Editing a minibinder against a bacterial tRNA methyltransferase

The target is a bacterial tRNA (adenine(22)-N(1))-methyltransferase, an enzyme that methylates transfer RNA.

Target sequence: MKNVQLSDRLRAVSSLASSGSRIADVGCDHGYIPIYLYLEGRIPGAIAMDVNRGPLLRAEQHIREYGLGKYIETRLSDGVKALAPGEADTVIIAGMGGPLMEKILTEGRSVLESVSELILQPQSEIGAFRHYLLEHGYRITAEDMVFEEGKYYPMMKVLHGEQSYEDETEYLFGRGLLDSRNPVLEQFLLKEQSSVEKIMGHLKKTDTKAGRERLSELEQELCYIKKALARF

Starting binder, 75 residues: MRKFASPKALLDAILILLSKVRDDSELAREAANLADAVSEELAELRRQPGPFNDNPRVRSFIRQFERLIERFERR

Predicted complex (target, then binder):
């Protein structure tokens, strides 16, 4: 049977998942991650979860089209609220903003204690999200980053445990990505440096409270970007 | 309707517009007032768990920004 075609972003997310794991895919959209992983022989089964019936119905249709209804179940769920303890070894959450992901992890703390690994791809407030993880008994054991359709997508494998970073650059940009000198991260940092410098040029021409405050933030952001680039 | 990656991206766009309309005192004042309003709500907007561009308050800010852009482009 012909496998599903994943975007580069979702392929990178899928690559982080441990082989043999029972998967819960939260915010499953079309259900392609579980289908892909099953057809690759990497997982015995999965629960495709979504808070919205539309995406869940699409996932259900795709699962039926591949003949995988015995192995991949769909489940309406707000985050992991419908997941029972011990049902999943790996939880995948991709394509959500950082604050929503924090809410899901906080509200699901009890059931997530039984989950061996999380594969997370936050799309906003990613530095704050890394702070959240390390402050809440998680450690980030692997990271990757993809450039796709003009956007940069960091992602991470997360286990239970204790971890701390040395400075803010590691929270902002990812110790794993910095330590590996990830070429997509380097590309992102160079683009961000240019963008921040351009915005700062505009803001120096205005004299408003909001402009002065934002300029100060941009100066700090530029400092962190340069510190991160120094590790390449 | 325009979309923005983050509250800071929206604020930056407004501040860039402000820098381009400095010679139009009325438009500059309105852009500055919008920038201040977004800036004052920045922390709260960043804490919201749902999609940024679907937040009713954000959509209101974006509509105000778009009206300023239209006036700038008609000049």
């Amino acid at each position: 049977m012909k496998n599903v075609q994943l975007s580069d972003r979702l392929r990178a997310v899928s690559s982080l998942a441990s082989s043999g794991s029972r998967i819960a895919d939260v915010g499953c959209d079309h259900g392609y991650i579980p289908i892909y992983l099953y057809l690759e022989g990497r997982i015995p089964g999965a629960i495709a979860m979504d808070v919205n019936r539309g995406p869940l119905l699409r996932a259900e249709q795709h699962i039926r089209e591949y003949g995988l209804g015995k192995y991949i179940e769909t489940r309406l769920s707000d985050g992991v609220k419908a997941l029972a303890p011990g049902e999943a070894d790996t939880v995948i959450i991709a394509g959500m903003g950082g604050p929503l992901m924090e809410k899901i992890l906080t509200e699901g703390r009890s059931v997530l204690e039984s989950v061996s690994e999380l594969i997370l791809q936050p799309q906003s407030e990613i530095g704050a999200f890394r702070h959240y993880l390390l402050e809440h008994g998680y450690r980030i054991t692997a990271e990757d980053m993809v450039f796709e359709e003009g956007k940069y997508y960091p992602m991470m494998k997360v286990l239970h445990g204790e971890q701390s970073y040395e400075d803010e650059t590691e929270y902002l940009f990812g110790r794993g990505l910095l330590d590996s000198r990830n070429p997509v991260l380097e590309q992102f940092l160079l683009k961000e440096q240019s963008s921040v410098e351009k915005i700062m040029g505009h803001l120096k021409k205005t004299d408003t409270k909001a402009g002065r405050e934002r300029l100060s933030e941009l100066e700090q952001e530029l400092c962190y970007i340069k510190k991160a680039l120094a590790r390449f | 309707m325009r979309k923005f990656a983050s509250p800071k991206a929206l604020l930056d766009a407004i501040l860039i517009l402000l820098s381009k309309v400095r010679d139009d005192s009325e438009l500059a004042r309105e852009a500055a007032n919008l920038a201040d309003a977004v800036s004052e709500e920045l922390a709260e907007l960043r804490r919201q768990p749902g999609p940024f561009n679907d937040n009713p308050r954000v959509r209101s800010f974006i509509r105000q920004f778009e009206r300023l852009i239209e006036r700038f482009e008609r000049r």

The site centres on a helical stretch of the target from I199 to E221, interrupted by a loop carrying T206 and T208. It also takes in P99, L100, K103 and E125. All structures here, and all judgments of whether an edit raises, lowers or preserves binding, are computed rather than measured. Each step edits the current lead, initially the starting binder, and is compared with it.

Step 1. If L15V is built into the binder's first helix, the target is predicted to find it a far looser partner. The leucine rests against target L203, A210, G211 and R214, whereas the valine variant has no reliable pose. Valine is shorter and less suited to helices, so it may fail to fill this space.

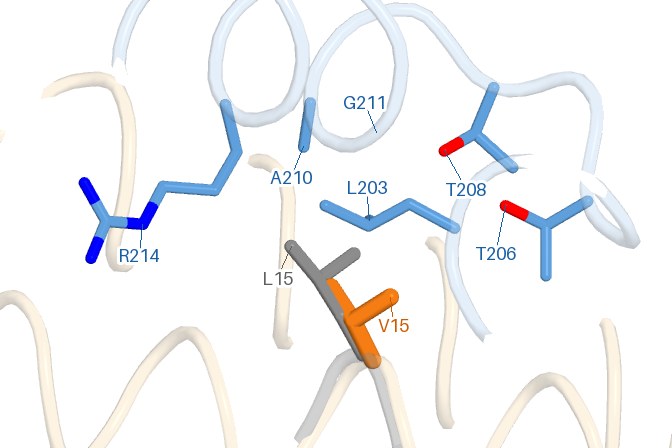
L15V beside target L203, A210, G211 and R214, with the old side chain gray, the new one orange and target residues blue. Throughout, dashed lines are the polar contacts of just the one model drawn; the text follows the consensus of the predictions, so the two can differ.

Step 2. Here L11M, also in the first helix, is examined, and predicted binding is diminished. Leucine lies against target R214, but methionine keeps no consistent contact. Leucine's compact, branched shape may fit the arginine better.

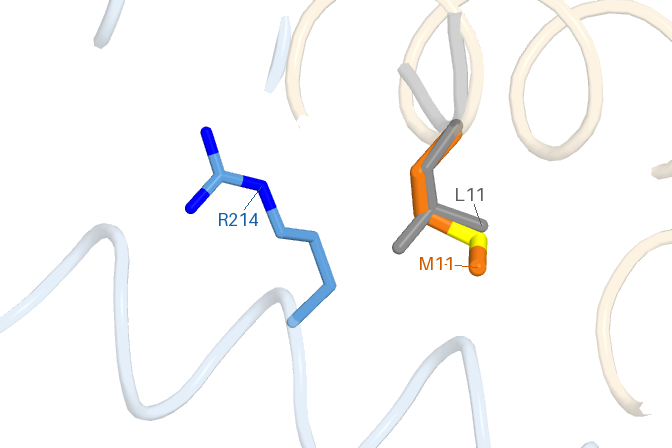
L11M beside target R214.

Step 3. The loop edit Q48S is thought to leave the binder about as able to bind. Both side chains only graze target P99, so shortening this one probably costs little. The lead keeps glutamine.

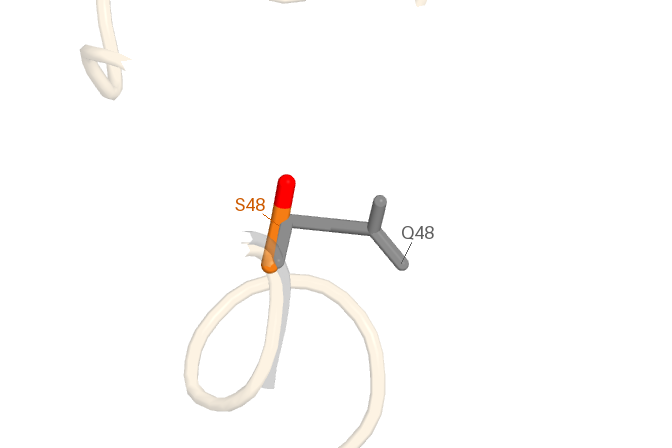
Q48S, with no target residue close enough to draw.

Step 4. For K8N, in the first helix, predicted binding improves. Lysine forms a salt bridge with target E221 but also presses its positive charge close to target R214. Neutral asparagine gives up the bridge and still touches R214, while binder D36 gains a hydrogen bond to the backbone of target A210. Relief of the repulsion plausibly outweighs the lost bridge. This variant becomes the current lead.

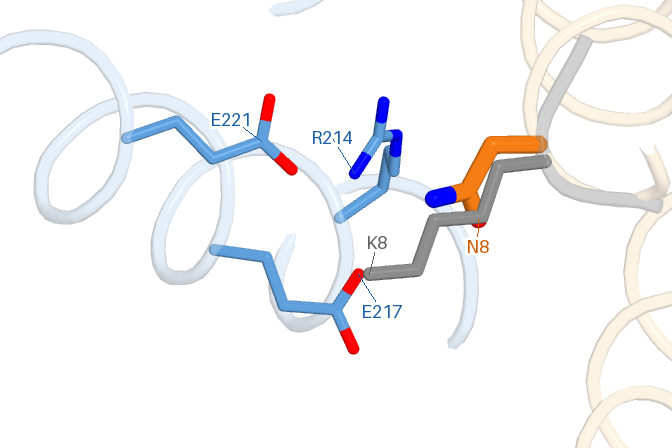
K8N beside target R214, E217 and E221.

Step 5. The first-helix edit D12E is predicted to hurt binding badly. Aspartate touches target I199 and forms a salt bridge with R214; with glutamate, the binder cannot be placed with confidence. The charge is unchanged, which suggests that the extra carbon spoils the geometry.

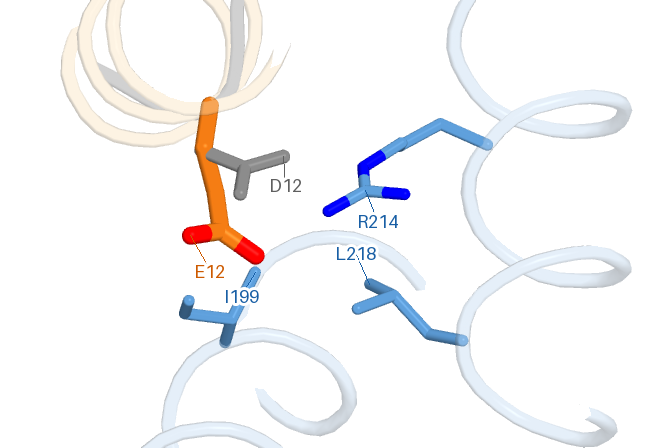
D12E laid onto the earlier design's pose, beside target I199, R214 and L218.

Step 6. With L15Y, the binder is expected to bind far more weakly than the current lead. No dependable pose remains to replace leucine's fit against target L203, A210, G211 and R214. Tyrosine may be too bulky here, and its hydroxyl would be costly to bury without a partner.

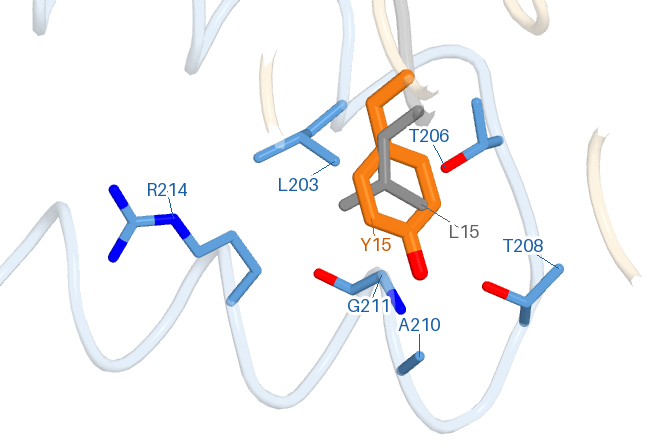
L15Y beside target L203, A210, G211 and R214.

Step 7. If R22Q is introduced in the loop after the first helix, the target should find the binder an essentially unchanged partner, by prediction. Arginine lies against target K205 and hydrogen-bonds to its backbone, while glutamine merely brushes K205 and T206. Those arginine contacts apparently add little, and the lead stays as it is.

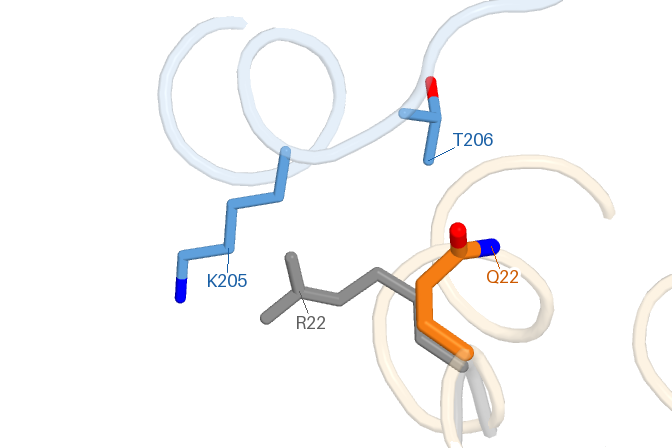
R22Q beside target K205 and T206.

Step 8. Next comes S19L, in the first helix, which lowers modelled binding. Serine touches and hydrogen-bonds to target H202; leucine cannot make that bond and meets L203 instead. Binder L18 also loses target T206, and binder R22 loses K205. The larger side chain may push this end of the helix out of place.

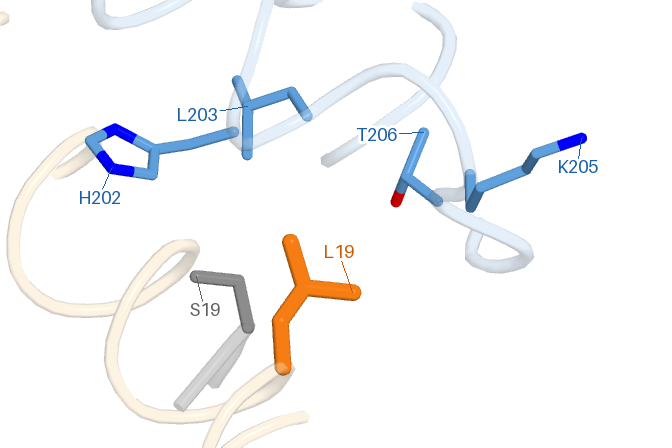
S19L beside target H202, L203, K205 and T206.

Step 9. The L11F variant is thought to be much less able to bind. Phenylalanine keeps leucine's contact with target R214 and adds A210, but binder L18 loses target T206 and binder D36 loses its hydrogen bond to A210. The ring may shift the binder, so a local gain comes with losses elsewhere.

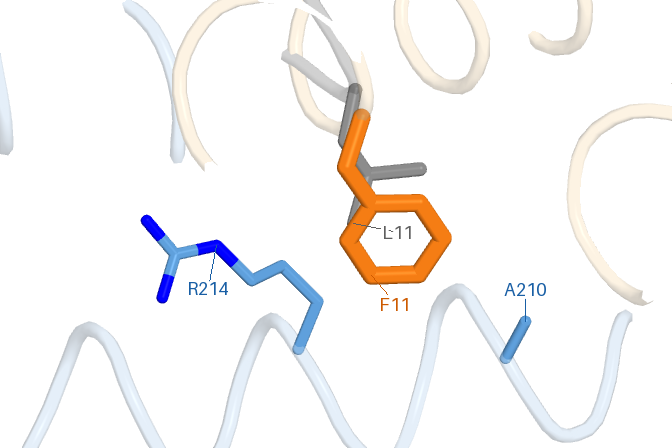
L11F beside target A210 and R214.

Step 10. For P49V, in the loop after the second helix, predicted binding improves. In the current lead, proline touches target L100 and K103; valine sits against the nonpolar pair P99 and L100. Binder R46 also trades its salt bridge with target E125 for one with E217, though it comes near the like charge of R214. Better hydrophobic packing, a readjusted loop or both could be responsible. The current lead now carries K8N+P49V.

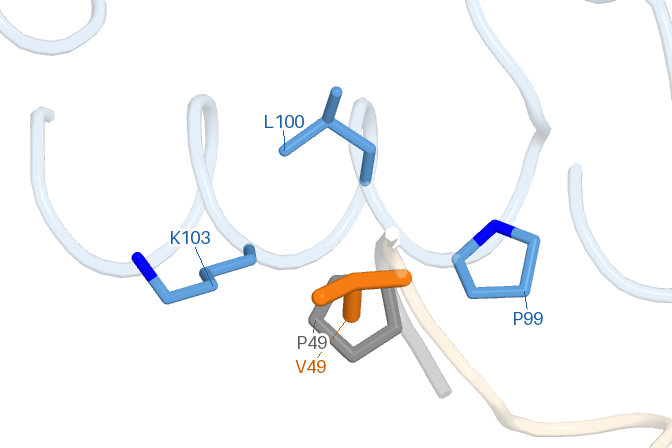
P49V beside target P99, L100 and K103.

Step 11. The I16V edit, in the first helix, is predicted to hurt binding severely. Isoleucine leans on target H202, and the valine variant has no trustworthy pose. Only one carbon is removed, which suggests that isoleucine's full reach matters.

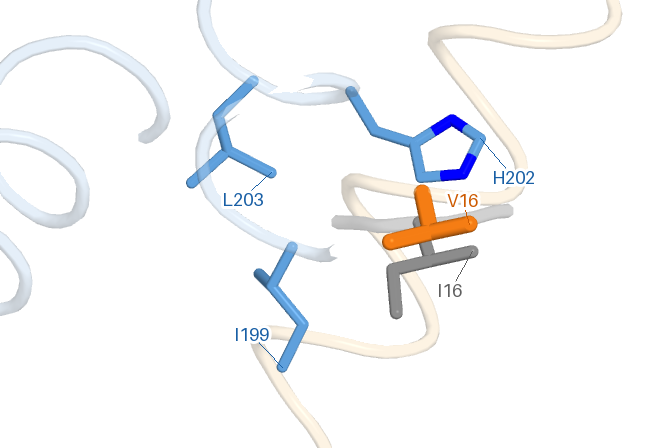
I16V beside target I199, H202 and L203.

Step 12. With F72Y, in the third helix, the binder is expected to bind about as strongly as the current lead. Neither ring makes lasting contact with the target, so the added hydroxyl seems to have nothing to offer there. The edit is not kept.

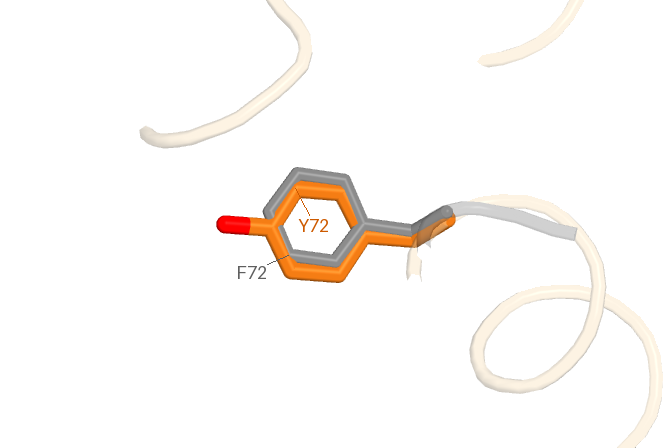
F72Y, with no target residue close enough to draw.

Step 13. If L10M is placed in the first helix, the target is predicted to find much the same partner. Unlike neighbouring position 11, this position has no steady target contact to lose, and methionine adds none. The lead keeps leucine.

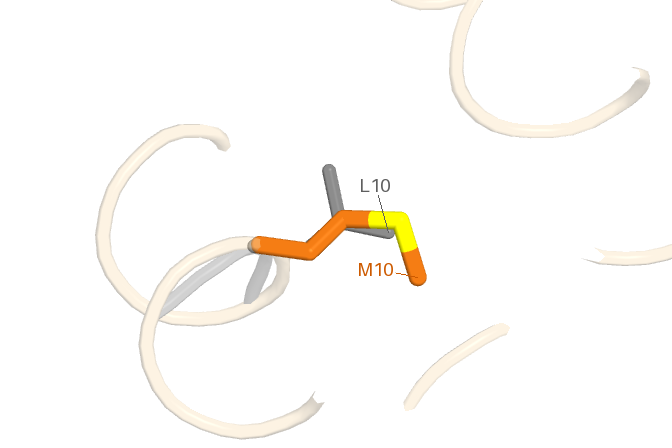
L10M, with no target residue close enough to draw.

Step 14. Here S60A, in the third helix, is examined, and computed binding falls sharply. Serine has no regular contact with the target, yet the alanine variant cannot be placed reliably. The contacts do not explain this result.

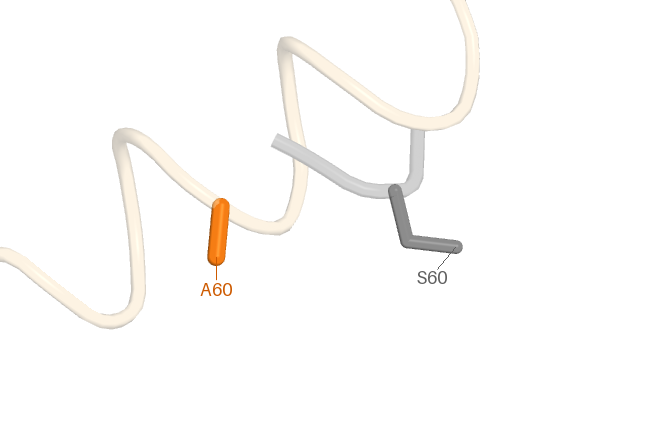
S60A laid onto the earlier design's pose, with no target residue close enough to draw.

Step 15. The L15F variant is thought to be less able to bind. Phenylalanine retains leucine's contacts with target L203, A210, G211 and R214, and binder S19 even gains one with target K205, so lost contacts are not the explanation. Together with valine and tyrosine, this points to a space that suits leucine's particular size and shape.

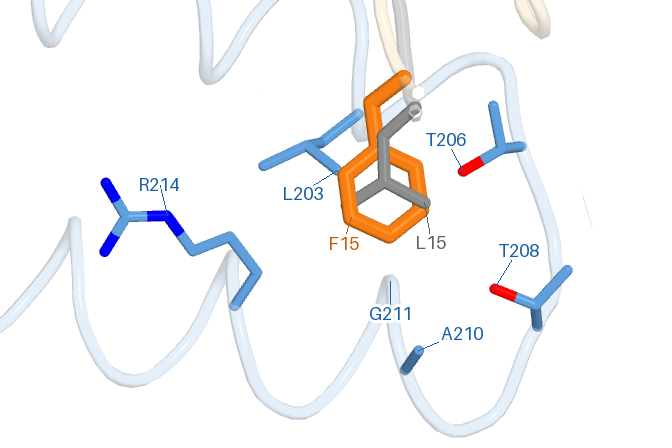
L15F beside target L203, A210, G211 and R214.

Step 16. For V49S, predicted binding deteriorates greatly. Valine covers target P99 and L100, but serine reaches only L100, and binder R46 loses its salt bridge with target E217. A small polar side chain probably covers this hydrophobic patch poorly and may leave the loop less settled.

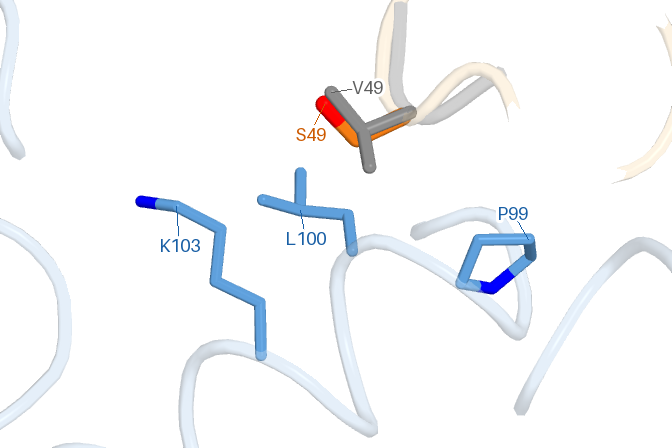
V49S beside target P99, L100 and K103.

Step 17. The first-helix edit K20M is predicted to be roughly neutral for binding. Lysine and methionine both just skim target H202, so the charge seems to matter little. The lead is unchanged.

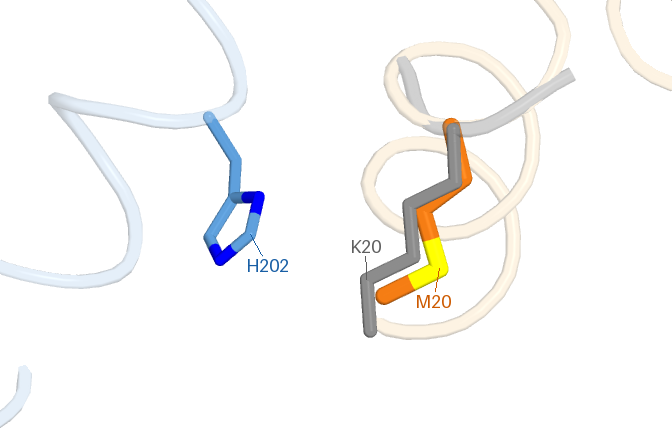
K20M beside target H202.

The best design overall is K8N+P49V. It is predicted to bind far better than the starting binder, and its interface is modelled with confidence.

Final sequence: MRKFASPNALLDAILILLSKVRDDSELAREAANLADAVSEELAELRRQVGPFNDNPRVRSFIRQFERLIERFERR

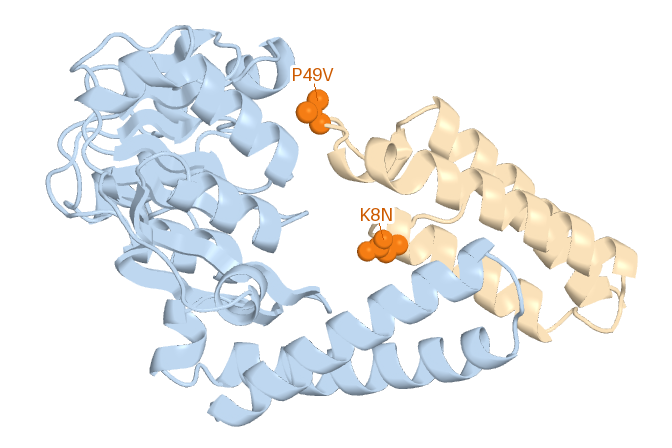
The final complex, with the target pale blue, the binder pale orange and the side chains that differ from the start as orange spheres.

The predictions favor a binder whose first helix fits closely against the target. They favor leucine at 15, against target L203, A210, G211 and R214; leucine at 11, against R214; and isoleucine at 16, against H202. Short polar side chains complete this face: aspartate at 12 for the salt bridge with target R214, serine at 19 for the hydrogen bond to H202, and neutral asparagine over lysine at 8. At the second patch, they favor valine at 49, against target P99 and L100. Binder L18, S39 and R46 also meet the target, at T206, A210, and E125 and E217 respectively, but no edit tests them.

The predictions disfavor aromatic rings at binder positions 11 and 15, methionine at 11, shortening at 15 or 16, lengthening at 12 or 19, and serine at 49. They also favor keeping serine at 60, for reasons that remain unclear. Positions 10, 20, 22, 48 and 72 each tolerate the substitution tried, with no clear predicted gain.